Student: The target is mL53, a large ribosomal subunit protein from sordariomyceta fungi.

Its sequence, possibly a single domain: MGRARDSAKMITRYLTEISTAFNPFSPRAKTARLFLSFLPGNARATMKINTKILPRTSREKSFVQVKFKDGKEMKLDSEQLGIKGVMEELDRHSRILARQEELTGQLRWERV

The starting minibinder: MEEERRRRIKALKFLISQFPNMKDEESFKVLREYLLEMAKEDPALKKVVEKMLKVLKKNPKFDKEKKEKMAKEFYKELEKALAKEQEEQ

Backbone model:
């Protein structure tokens, strides 16, 4: 079965920093919580993770913000996108970086 | 009522798991407020939550490794308290 690529849930290899904000008691924060739960167990060794907990009374929308190894930053409205939308946006850029790595044999941004 | 308690416990477990990733004072304030509310509303968890509050007050600027150790200890203490309560029912 050709499922190795399909069973990969989210590409995290090219992330250097993750910042999330959410109210843990709000159903609208489900995507941000799921995103954090999908990170590999060793994510804190490979990237900076910042979690902001919003008070119950806050009207601020939850978000997922990431920084990639090439310096690109994205801030995503996780309430509007849903978990699939967040993963698709992140994986789209990660695939670009993966192609660059494959073509050059190393990550350009990791030199000196 | 019982469903609401389950949601609070699930949220608390999640907050404990994210403690090493919290770096701003506002998030610590929100966590402390939630812990105070839970200690007031849930007698079975009061001792565990008060231990957590005492440690957070004493050492508010833990480095990352110490936060990870504390989170694991808090999670274990919470699981013990829940298991003990279930056995007493």
């Amino acid at each position: 079965m050709g499922r190795a690529r399909d069973s990969a849930k989210m590409i995290t290899r090219y992330l250097t920093e993750i910042s999330t904000a959410f109210n843990p008691f709000s159903p609208r924060a489900k995507t941000a919580r799921l995103f954090l739960s999908f990170l590999p167990g060793n994510a804190r060794a490979t990237m900076k993770i910042n979690t902001k907990i919003l008070p119950r009374t806050s009207r601020e929308k939850s978000f997922v913000q990431v920084k990639f190894k090439d310096g690109k930053e994205m801030k995503l409205d996780s309430e509007q996108l849903g978990i699939k939308g967040v993963m698709e946006e992140l994986d789209r850029h990660s695939r670009i970086l993966a192609r660059q790595e494959e073509l050059t044999g190393q990550l350009r941004w990791e030199r000196v | 009522m019982e469903e609401e308690r389950r949601r609070r416990i699930k949220a608390l477990k999640f907050l404990i798991s994210q403690f090493p990733n919290m770096k701003d004072e506002e998030s610590f304030k929100v966590l402390r407020e939630y812990l105070l509310e839970m200690a007031k509303e849930d007698p079975a968890l009061k001792k565990v939550v008060e231990k957590m509050l005492k440690v957070l007050k004493k050492n508010p600027k833990f480095d990352k490794e110490k936060k990870e150790k504390m989170a694991k200890e808090f999670y274990k203490e919470l699981e013990k308290a829940l298991a003990k309560e279930q056995e007493e029912q």

Where do they meet?

Tutor: The target site includes F22 through F25, helix residues R33, L36 and R44, and a strand from I49 to I53 leading into the loop L54 to R56. All structures and outcomes here are computed, with nothing measured experimentally. Each mutant is made from, and compared with, the best design so far, called the template.

Student: Could E37N cost the binder some of its grip?

Tutor: No, the predicted grip stays about the same. Binder E37, in helix 2, forms a salt bridge with target R56, while asparagine has no lasting contact. The bridge seems dispensable, but the template keeps E37.

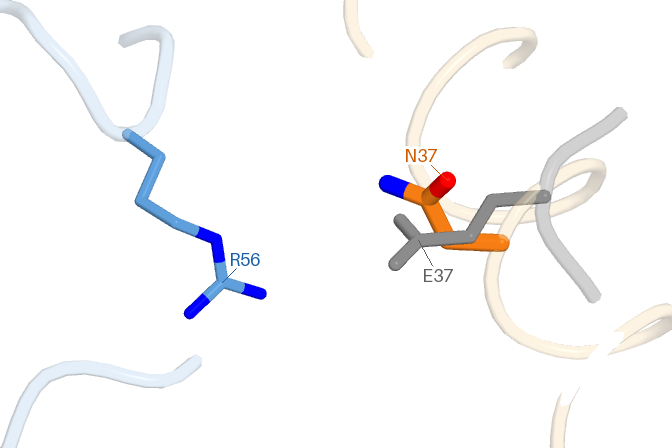
E37N beside target R56, with the old side chain gray, the new one orange and target residues blue. The close-ups each come from a single predicted structure, whose polar contacts are dashed; some don't hold up in repeat predictions, and the text doesn't count them.

Student: Does R8E/E37L leave binding unchanged?

Tutor: No, predicted binding goes down. Binder R8 only grazes target F25, whereas E8 rests against it, and L37 replaces the salt bridge to target R56 with packing. A carboxylate may suit an aromatic ring poorly, but neither substitution can be blamed alone.

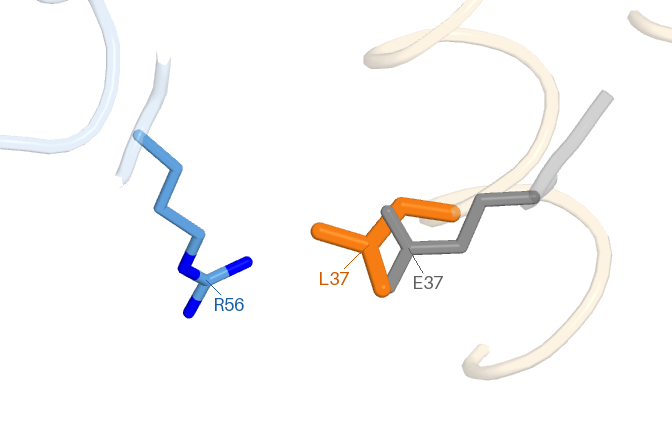
E37L beside target R56.

Student: What would you anticipate from N21K/K64A?

Tutor: A large predicted decline. Binder N21, in helix 1, lies against target I49 and shares a backbone hydrogen bond with T51. Binder K64, in helix 4, hydrogen-bonds to the backbone of target R44. The mutant cannot be placed reliably, so the cause stays unresolved.

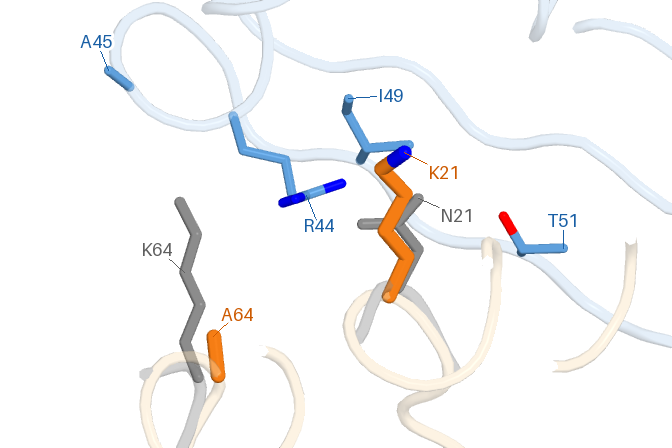
N21K/K64A laid onto the template's pose, with target R44, A45, I49 and T51.

Student: What happens when the binder carries F14M/N21I?

Tutor: Binding is predicted to deteriorate sharply. Binder F14, in helix 1, nestles against target F22, R33 and L36, but the mutant has no trustworthy arrangement. Losing the ring could matter, as could replacing N21, which both sharp declines so far share.

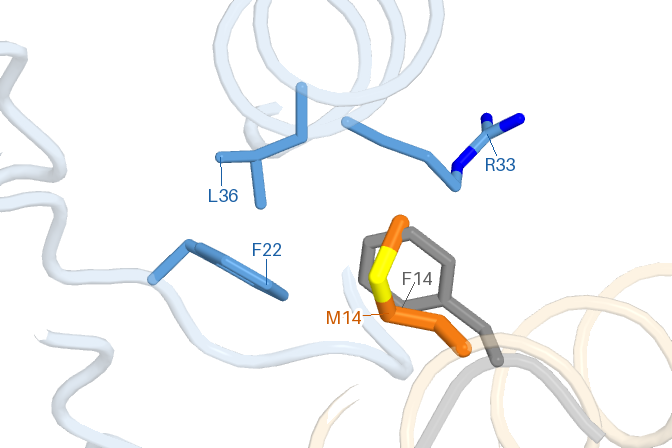
F14M with target F22, R33 and L36.

Student: Is L15M worth pursuing?

Tutor: Not for binding, which is predicted to stay about level. Binder L15, in helix 1, touches target P24 and I53. Methionine keeps both and reaches F25, while binder R8 and A11 gain packing nearby. Either hydrophobic side chain seems adequate, and leucine stays.

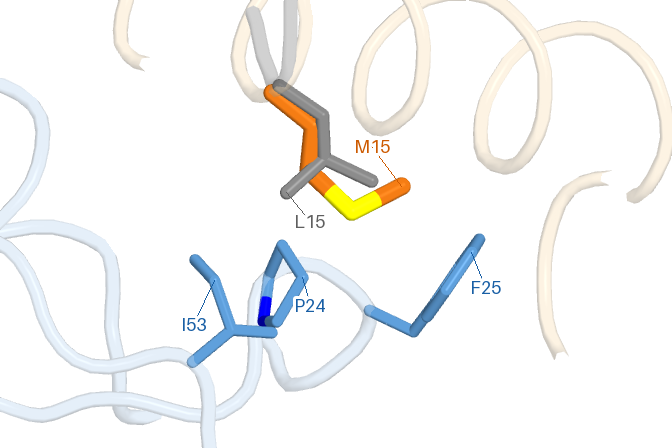
L15M with target P24, F25 and I53.

Student: Could Y34A cost the binder some grip?

Tutor: Yes, the modelled grip loosens. Binder Y34, in helix 2, leans on target F25. Alanine probably leaves that ring less covered, though the mutant's placement is too uncertain to tell.

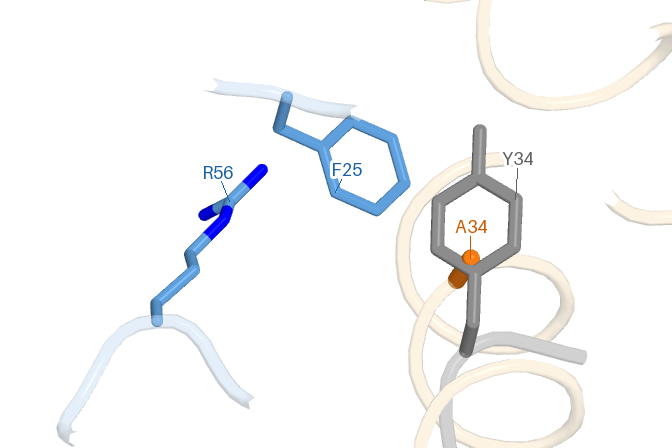
Y34A with target F25 and R56.

Student: Does F14W leave binding unchanged?

Tutor: No, computed binding goes down. Tryptophan keeps target R33 and L36 but loses F22, suggesting that the larger ring fits less well. Target R44 also loses its salt bridge to binder E68 and gains a hydrogen bond with the backbone of binder S17.

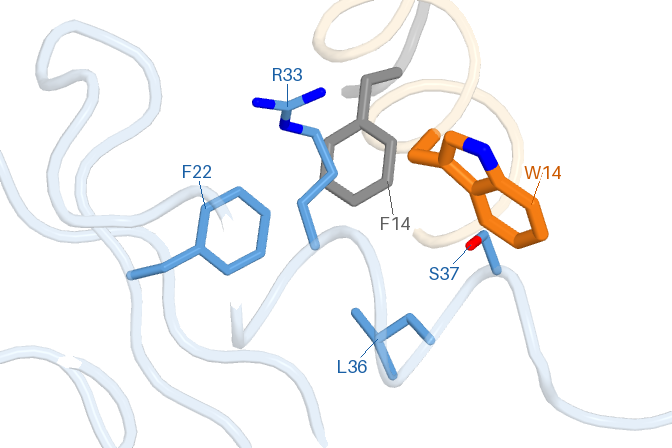
F14W with target F22, R33, L36 and S37.

Student: What outcome would you anticipate for S17T/V30T?

Tutor: A predicted improvement, making this the template. Binder position 17, in helix 1, only brushes target R44 either way. In helix 2, T30 keeps valine's packing with target I53 and P55 but loses L54, and binder Y34 gains a hydrogen bond to the backbone of target R56. Threonine, valine-shaped but polar, may suit this loop's edge, though neither substitution is isolated.

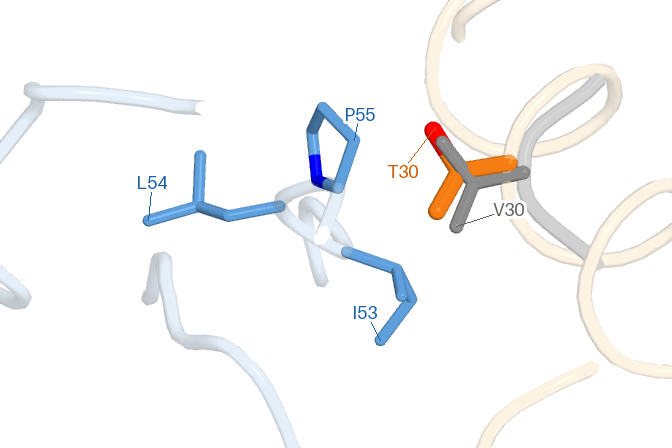
V30T with target I53, L54 and P55.

Student: What happens to binding with L15N?

Tutor: It is expected to deteriorate. Leucine sits against target P24 and I53, whereas asparagine merely skims them and F22. Binder S27 also loses its packing with target I53, and binder K64 comes near the like-charged target R44. A small amide seems a poor match for this hydrophobic patch.

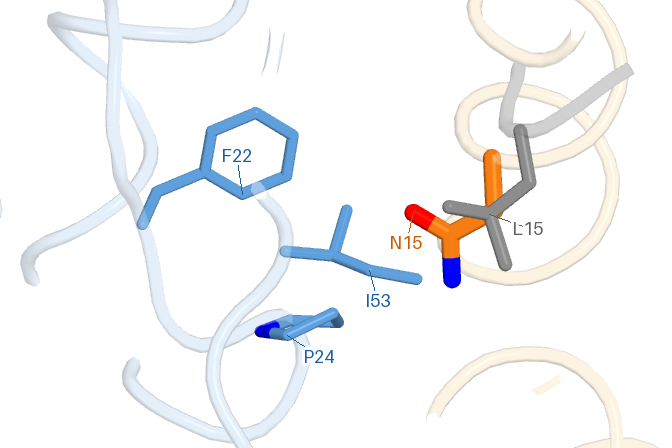
L15N with target F22, P24 and I53.

Student: Is Q18M worth pursuing?

Tutor: No, it is predicted to bind far worse. Binder Q18, in helix 1, contacts target L36 and T51 and hydrogen-bonds to the latter. Methionine lacks the amide for that bond, a plausible cause, although the mutant has no dependable pose to inspect.

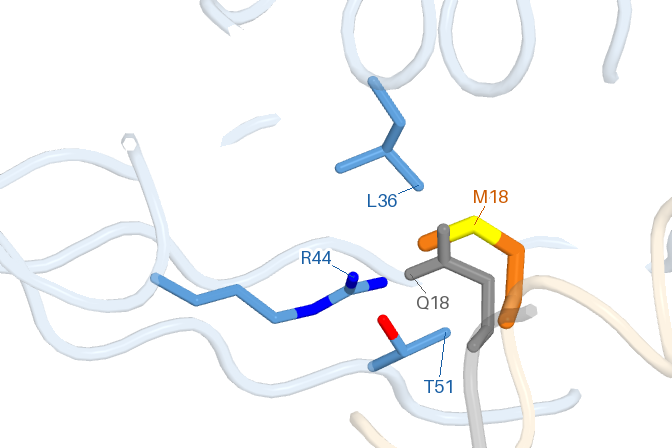
Q18M with target L36, R44 and T51.

Student: Could N21G/E37V cost some grip?

Tutor: Yes, the predicted grip loosens. G21 lets go of target I49 and T51, and V37 trades the salt bridge for glancing contact with target F25 and R56. Binder E26, T30 and E33 gain packing, but Y34 loses its contact with target I53 and its bonds to the L54 and R56 backbone. Glycine may destabilize helix 1, though valine could also contribute.

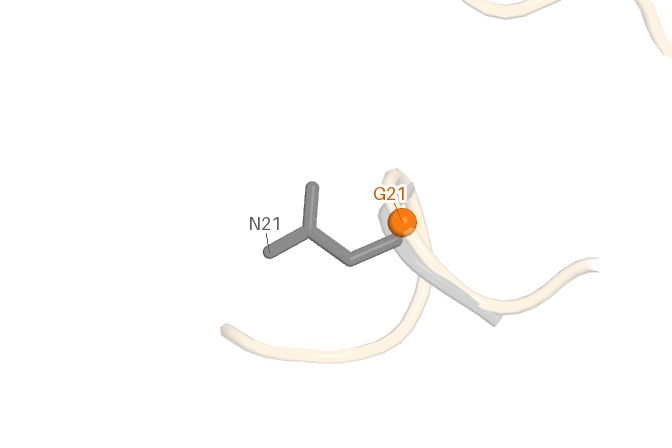
N21G, with the old binder laid onto the new pose and no target residue close enough to draw.

Student: Does F14Y leave binding unchanged?

Tutor: No, predicted binding drops. Tyrosine retains target R33 but loses F22 and L36, even as binder A11 picks up target P24. Together with tryptophan, this suggests a snug site with little tolerance for added bulk or polarity.

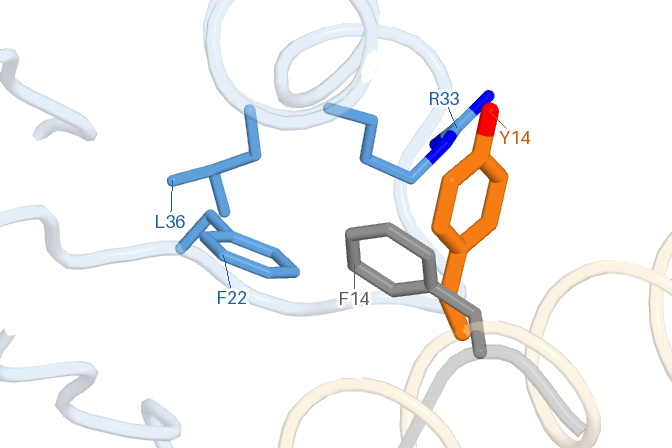
F14Y with target F22, R33 and L36.

Student: What would you anticipate from K64Q?

Tutor: An improvement in predicted binding, so it joins the template. Lysine lies along target R44 and bonds to its backbone, while glutamine hardly reaches it. Binder A11 also gains contact with target P24. Removing a positive charge beside arginine may outweigh the lost contacts.

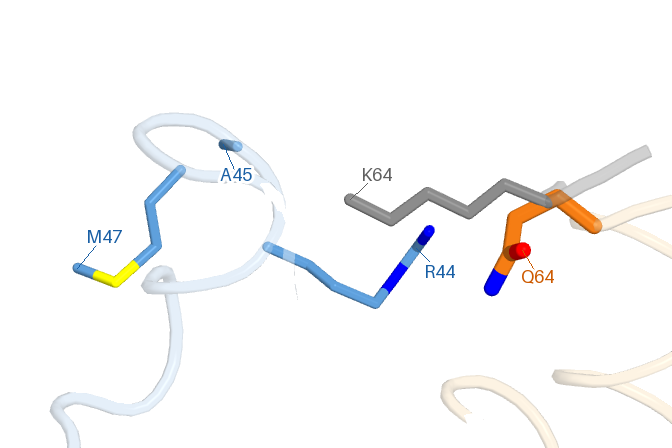
K64Q with target R44, A45 and M47.

Student: What happens when the binder carries Y34L?

Tutor: Modelled binding deteriorates. In this template, binder Y34 touches target F25, I53, P55 and R56, and hydrogen-bonds to N23 and the backbone of L54 and R56. Leucine keeps only F25, and binder A11, L15 and T30 lose some packing too. Like alanine, it apparently cannot replace a broad ring bearing a hydroxyl.

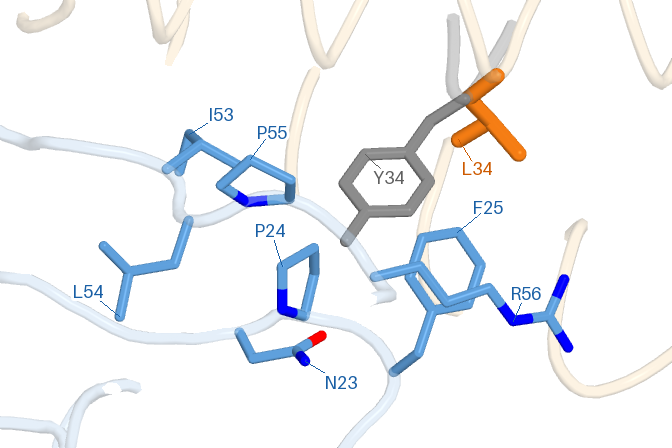
Y34L with target N23, P24, F25 and I53 through R56.

Student: Is S27R worth pursuing?

Tutor: No, its predicted binding is far worse. Binder S27, in helix 2, sits against target I53 and hydrogen-bonds to its backbone. Arginine finds no stable partner, binder K23 loses its bonds to target I49 and N50, and binder L15 loses target F25. The long side chain probably cannot fit so close to the strand.

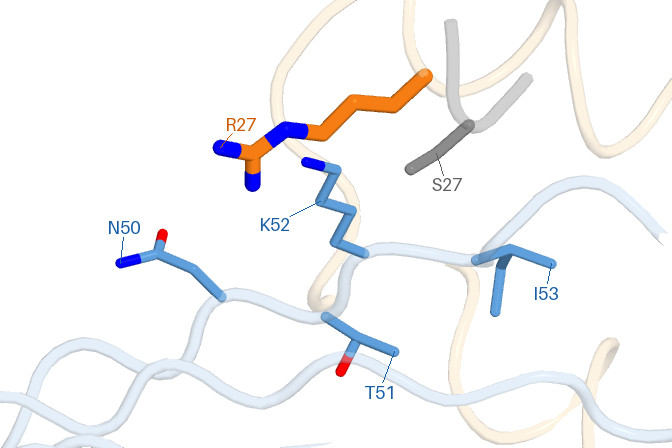
S27R with target N50, T51, K52 and I53.

Student: Could L31V cost the binder some grip?

Tutor: No, the predicted grip tightens, and the substitution is kept. Binder L31, in helix 2, has no consistent target contact, while valine meets target I53. Binder M22 gains target T51 and binder M38 gains target F25, although binder A11 and Q18 lose target P24 and L36, respectively. The shorter, branched side chain may let the helix settle differently.

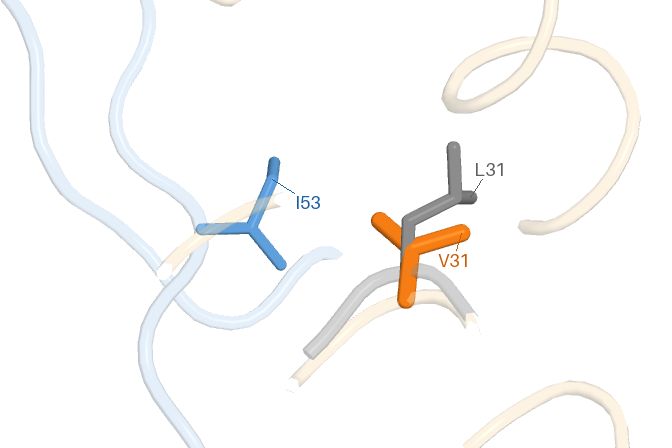
L31V beside target I53.

Student: Which design comes out best overall?

Tutor: The one carrying S17T/V30T/L31V/K64Q. It is predicted to bind far better than the start, with a confidently modelled interface.

Its sequence: MEEERRRRIKALKFLITQFPNMKDEESFKTVREYLLEMAKEDPALKKVVEKMLKVLKKNPKFDQEKKEKMAKEFYKELEKALAKEQEEQ

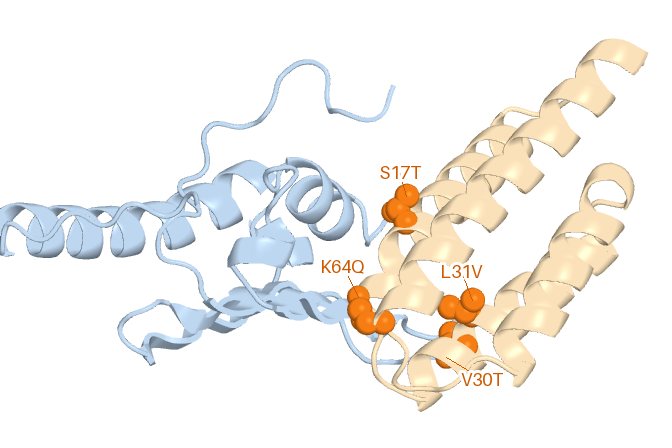
The final complex, with the target pale blue, the binder pale orange and side chains that differ from the start as orange spheres.

Student: So what does this target want from a binder?

Tutor: The predictions favor hydrophobic packing alongside hydrogen bonds to the target's strand and loop. In binder helix 1, that means phenylalanine at 14, leucine or methionine at 15, and glutamine at 18 to bond with target T51. Binder N21 looks worth keeping, though it is never changed alone.

In helix 2, they favor a small serine at 27 and valine at 31 against target I53, and tyrosine at 34 to span the target's loops. Threonines at binder 17 and 30 are favored as a pair, and glutamine beats lysine at 64, while the E37 salt bridge appears optional. They argue against larger rings at 14, a small polar residue at 15, losing the amide at 18, a long charged side chain at 27, and trimming the ring from 34.